Scientist: A loop phenylalanine stands out at this site on the Mycobacterium amidase, and we have an 83-residue minibinder facing it.

The target sequence is: MTVGSGASGMPGMPGMSGMPSAPGPTSGPASATGSPAAAAGDQVTIDNFAFAPATLTVKAGTTVTWTNRDEEPHTVAASDGSFHSPGMGTGATYSHAFPTAGKFDYVCSIHPMMHGTVVVTG

The starting binder is: SSLEENLEKALDYLKKLREKGDDEGFRRQLESILTGFYRNFKKKGELEKFKEKLRENAYIIEEFFKKNGDKELEEKYKEILSQ

Here is the predicted structure of the unmutated complex.
Amino acid sequence: MTVGSGASGMPGMPGMSGMPSAPGPTSGPASATGSPAAAAGDQVTIDNFAFAPATLTVKAGTTVTWTNRDEEPHTVAASDGSFHSPGMGTGATYSHAFPTAGKFDYVCSIHPMMHGTVVVTG
Amino acid sequence: SSLEENLEKALDYLKKLREKGDDEGFRRQLESILTGFYRNFKKKGELEKFKEKLRENAYIIEEFFKKNGDKELEEKYKEILSQ
């Protein structure tokens, strides 16, 4: 049941109903259209040659999204090699799912003094 | 954090690369500073702050150029300081 309160005022779009899963009540359309995947706790902004927040803690199974707000291109490159974005121009986003608990340090491969960490808890 | 604080981190990273003797890494980091940070400071009208930070680190930057002879990057460095 997604009442429009807080919705951005998109009227009448019946992109409402996702197919319900067993334990979920079936009322809310968790739609693929602009789903609210980007809660503040799973977002990293790239701005002024930095990842913000520098350390992000999420639960296993979370997809983290990076958004580049600099005019310069950046990347998100895991120090252990487990993920690497393409070059990200201004406004670009990159997402990576973290299914397993762990600590994942990363850098911008273009600007290696730019460090970040995703801490994934079980 | 501000652009100036992040420039300081980038310059501190040059010092770490120098300590490791990583000349290739030093060159790439310095090039990034002289292109990306330079452009952003210039667009904000803060070119003098950028030049001051370069001058504070001139010893390690000029040592690198004497050792490695990267003429094109050195010319860019000197051009920036002369603006």

How do they meet?

Colleague: However believable they look, the structures and binding effects here are computed, not measured. That phenylalanine is the target's F49. From binder helix 1, L3 and N6 rest on it, N6 hydrogen-bonds to the backbone of target N48, and A10 and Y13 meet target M113 and P112, respectively. From helix 2, F37 lies against target F49 and M113, and S32 hydrogen-bonds to target H111. Binder R39 forms salt bridges with target E71 and E72, and binder K43 with E71.

Scientist: Each step edits the best design so far, the parent. What does S32G do in helix 2?

Colleague: It is expected to reduce affinity. Glycine lacks the hydroxyl that bonds to target H111, and the variant has no reliable placement on the target. Glycine's flexibility may also weaken the helix.

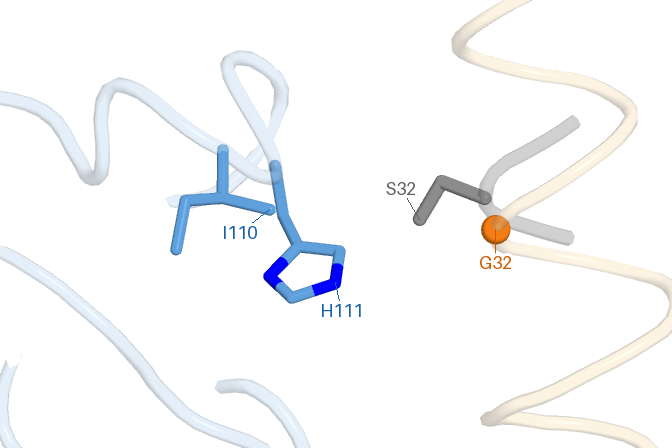
S32G beside target I110 and H111, with the old side chain in gray, the new in orange and target residues in blue. Here and below, any dashes link polar atoms that lie close in one sampled model; the text counts only contacts that most of the models share.

Scientist: And R39Y, further along that helix?

Colleague: That is inferior by the score. Arginine pairs with target E71 and E72, while tyrosine has no positive charge to offer them. No trustworthy pose emerges, so blaming the lost salt bridges is an inference.

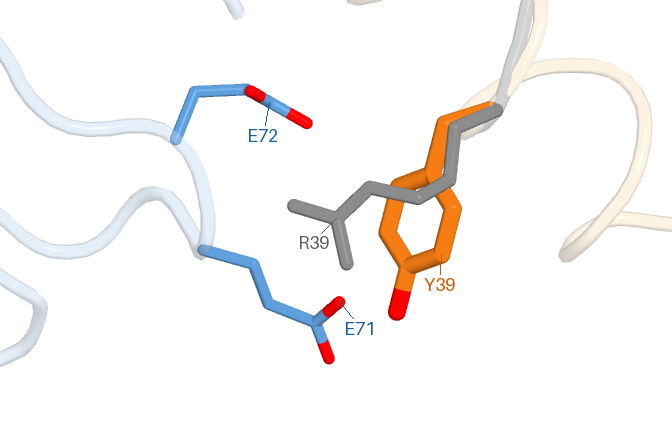
R39Y, with the variant laid onto the parent's pose, near target E71 and E72.

Scientist: What about N40K, next door?

Colleague: It is expected to enhance affinity. Asparagine only grazes target F49 and E72. Lysine lies along target N48, F49 and D70 and forms salt bridges with D70 and E72. Its hydrocarbon stem and charged tip seem to suit a spot where an aromatic ring meets acids. This design becomes the parent.

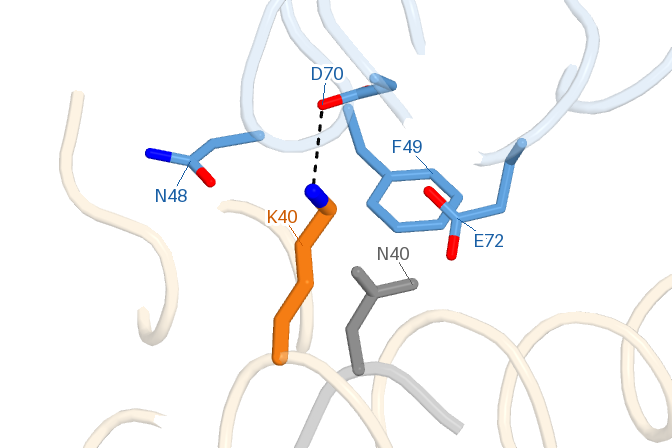
N40K among target N48, F49, D70 and E72.

Scientist: How does Q29M fare, earlier in helix 2?

Colleague: It is far superior by the score. Glutamine hardly reaches target P112 and M113, whereas methionine settles against target H111 and M113. A flexible, nonpolar side chain probably matches this patch better than a polar amide. The parent now carries Q29M and N40K.

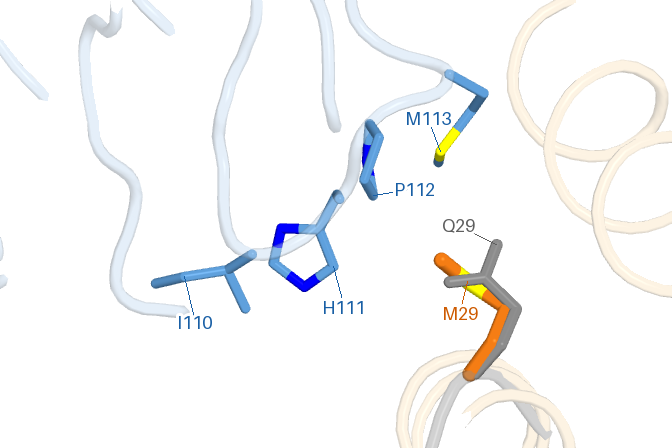
Q29M, with the old binder laid onto the new pose, beside target I110, H111, P112 and M113.

Scientist: Back at position 40, what comes of K40Y?

Colleague: It is expected to hurt considerably. Tyrosine touches target F49 and D70 and hydrogen-bonds to D70, but lysine's salt bridges to D70 and E72 and its contact with N48 are gone. Binder M29 also loses target H111. A neutral hydrogen bond seems a poor substitute for charge pairing, so K40 stays.

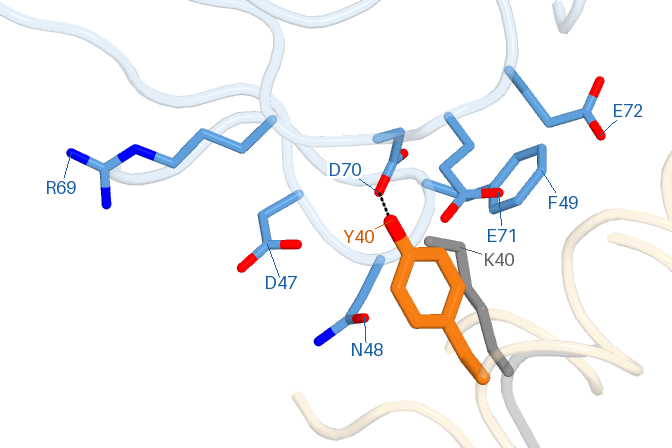
K40Y with target residues including N48, F49, D70 and E72.

Scientist: Over in helix 1, what about A10R?

Colleague: Affinity is expected to fall sharply. The parent's alanine only brushes target M113, and with arginine the complex has no dependable arrangement. A long, charged side chain may be hard to accommodate beside that nonpolar residue.

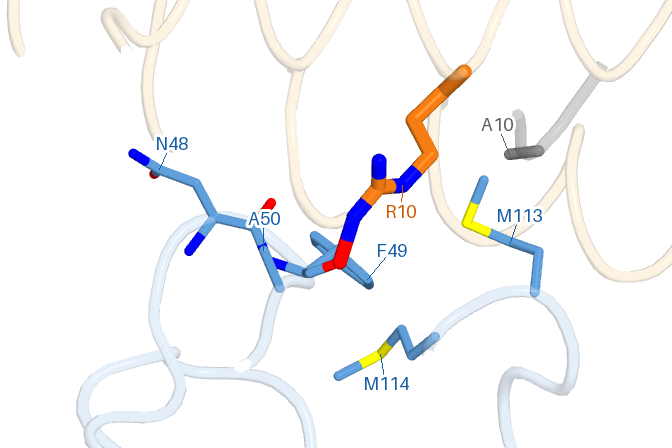
A10R near target N48, F49, A50, M113 and M114.

Scientist: And its neighbor, with K9E?

Colleague: By the score, it is inferior. Lysine and glutamate alike make only glancing contact with target M113, so the contacts don't explain it. Reversing the charge near an acidic site is one possible cause.

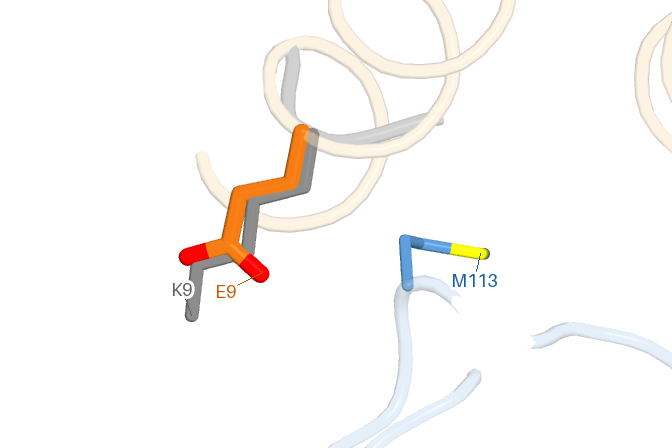
K9E beside target M113.

Scientist: What happens with R39H in helix 2?

Colleague: It is expected to hurt. Arginine's salt bridges to target E71 and E72 disappear, and histidine finds no lasting contact. It is shorter and mostly uncharged at neutral pH, which likely makes it a poor partner for these acids.

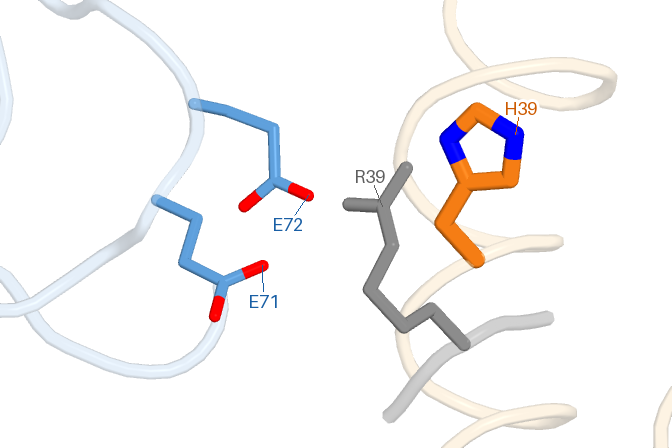
R39H facing target E71 and E72.

Scientist: How about A10V in helix 1?

Colleague: That step is far inferior by the score. Valine presses against target M113, which alanine scarcely meets, but other contacts shift. Binder S32 picks up target F49, while binder K40 loses F49 and trades its salt bridge with target E72 for one with D47. The added bulk may nudge the binder out of a better fit, so a local gain in contact can mislead.

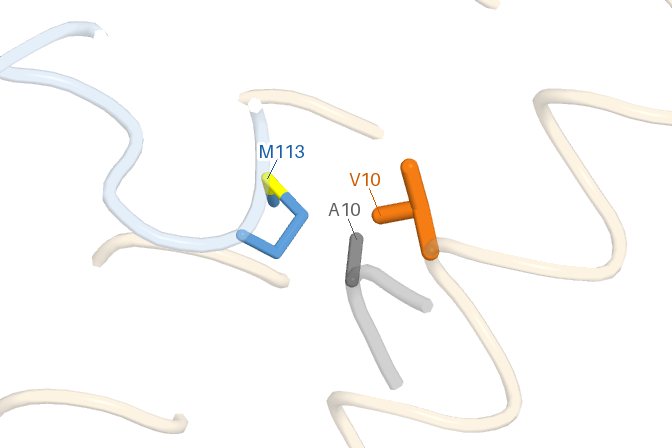
A10V next to target M113.

Scientist: What does M29W do in helix 2?

Colleague: It is expected to reduce affinity greatly. Methionine fits against target H111 and M113, but the tryptophan variant cannot be placed with confidence. Its rigid rings may be too large for that spot.

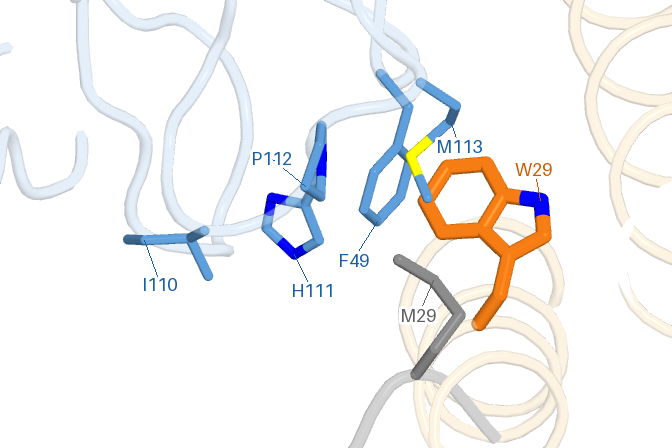
M29W with target F49, I110, H111, P112 and M113.

Scientist: And M29K, at the same position?

Colleague: It too is far inferior by the score, with no convincing pose. Lysine is flexible like methionine, but would bring a charge against target H111 and M113. Taken with glutamine and tryptophan, this suggests a need for both nonpolar character and moderate size. The parent keeps M29.

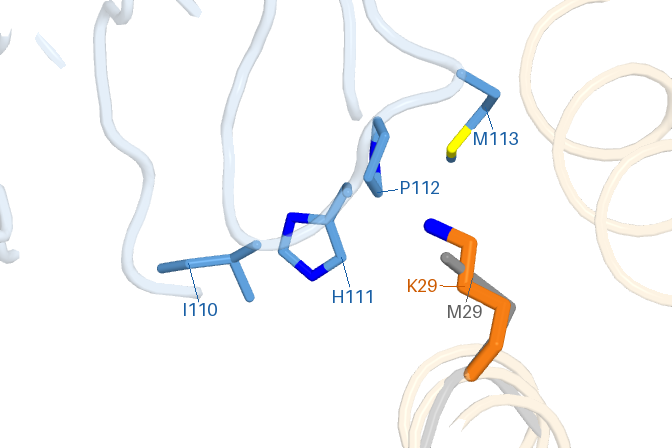
M29K, with the variant laid onto the parent's pose, near target I110, H111, P112 and M113.

Scientist: What is the outcome of F37M, also in helix 2?

Colleague: It is expected to hurt a great deal. Phenylalanine spans target F49 and M113, while methionine keeps only F49. Binder K40 also switches its salt bridge from target E72 to D47. The broad ring may be what seats the helix across this patch.

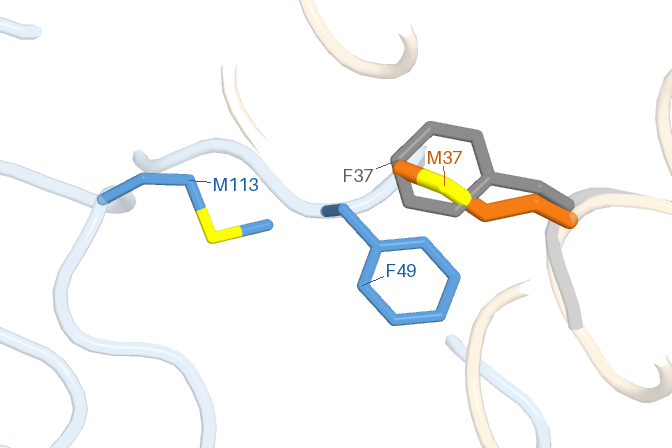
F37M, with the old binder laid onto the new pose, beside target F49 and M113.

Scientist: Where does R39I come out?

Colleague: Far inferior to the parent by the score. Isoleucine just skims target E71, and the salt bridges to E71 and E72 are lost. Binder K40 gains contact with target D70, apparently without compensating. Tyrosine, histidine and isoleucine all falling short points to arginine's charge and reach.

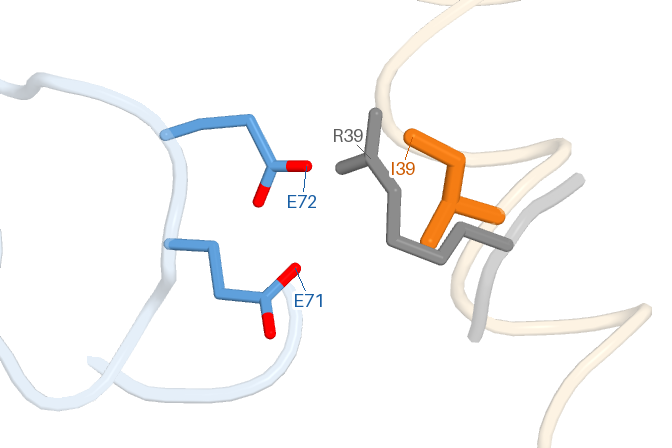
R39I near target E71 and E72.

Scientist: Returning to position 37, what about F37D?

Colleague: A large reduction in affinity is expected. The ring that covers target F49 and M113 gives way to a short acid, and the binder's placement becomes uncertain. Burying a charge against those nonpolar side chains is probably costly.

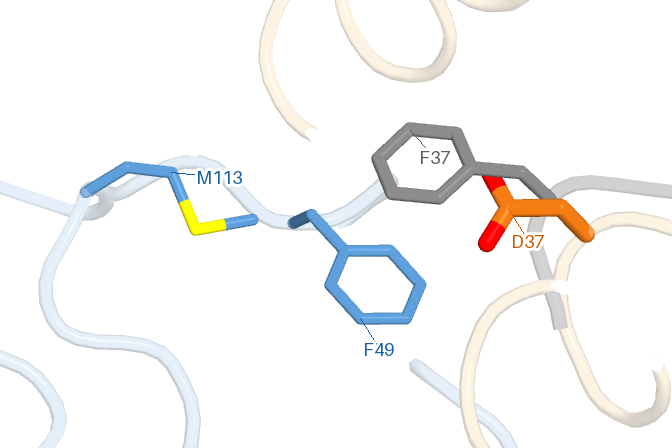
F37D beside target F49 and M113.

Scientist: And the neutral counterpart, F37N?

Colleague: It is also expected to hurt badly, again without a reliable pose. Charge alone therefore seems not to be the problem. Methionine, aspartate and asparagine all lack the aromatic surface that meets target F49 and M113, so binder F37 remains.

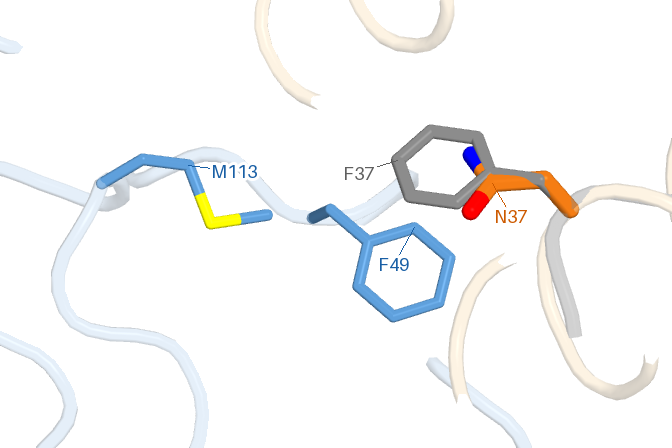
F37N facing target F49 and M113.

Scientist: What does S32T do in helix 2?

Colleague: It is expected to help. In this parent, serine makes only faint contact with target H111, while threonine nestles against both H111 and target F49. Its extra methyl group plausibly fills a small gap, consistent with glycine faring worse here earlier. S32T is carried forward.

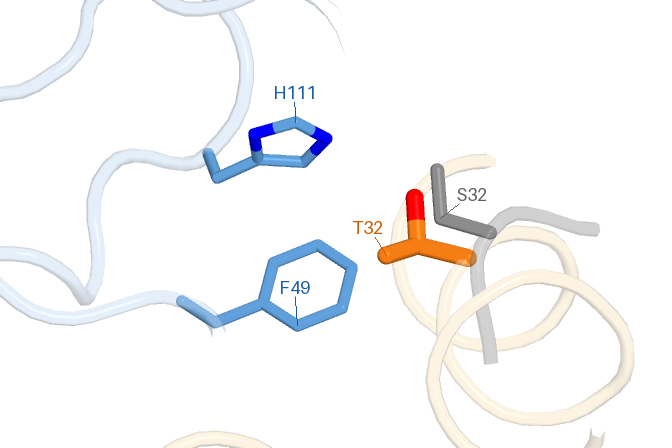
S32T with target F49 and H111.

Scientist: And L3E, near the start of helix 1?

Colleague: It is expected to reduce affinity substantially. Leucine now rests on target N48, and so does glutamate, so the contacts leave this unexplained. Lost nonpolar surface or repulsion from the target's acids might contribute.

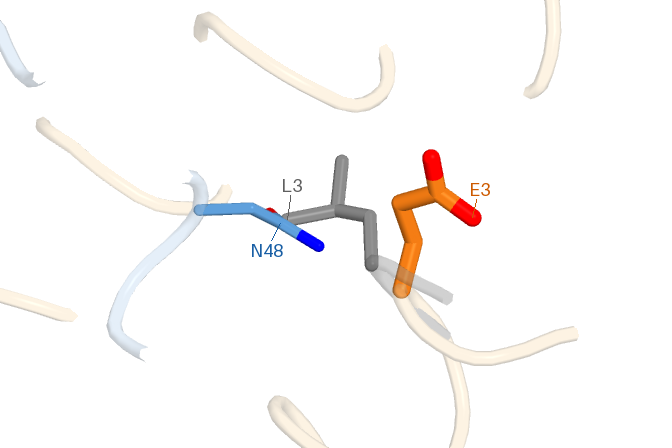
L3E beside target N48.

Scientist: Which design is best overall?

Colleague: The one with Q29M, S32T and N40K. It is far superior to the start by the score, and its interface is predicted with confidence.

Its sequence is: SSLEENLEKALDYLKKLREKGDDEGFRRMLETILTGFYRKFKKKGELEKFKEKLRENAYIIEEFFKKNGDKELEEKYKEILSQ

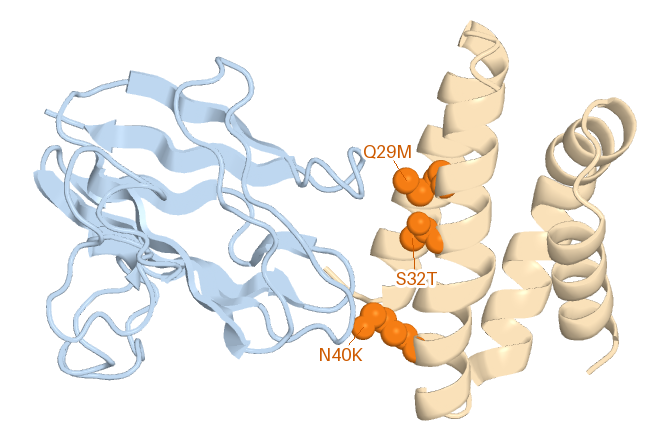
The whole final complex, with the target in pale blue, the binder in pale orange and the side chains from Q29M, S32T and N40K as orange spheres.

Scientist: So what does this target want from a binder?

Colleague: The predictions favor a helix that matches nonpolar and acidic surfaces side by side. For the nonpolar part, they favor flexible binder M29 on target M113, compact binder T32 on target F49 and H111, and aromatic binder F37 across F49 and M113. For the acids, they favor long, positive side chains: binder R39 with target E71 and E72, and binder K40 with target D70 and E72. Binder N6, Y13 and K43 also contribute contacts, though no step tests them.

In helix 1, the predictions favor keeping leucine at 3 and a small alanine at 10, and avoiding glutamate at 3 or 9. In helix 2, they weigh against charge or great bulk at 29, glycine at 32, losing the ring at 37, and giving up the positive charge at 39 or 40.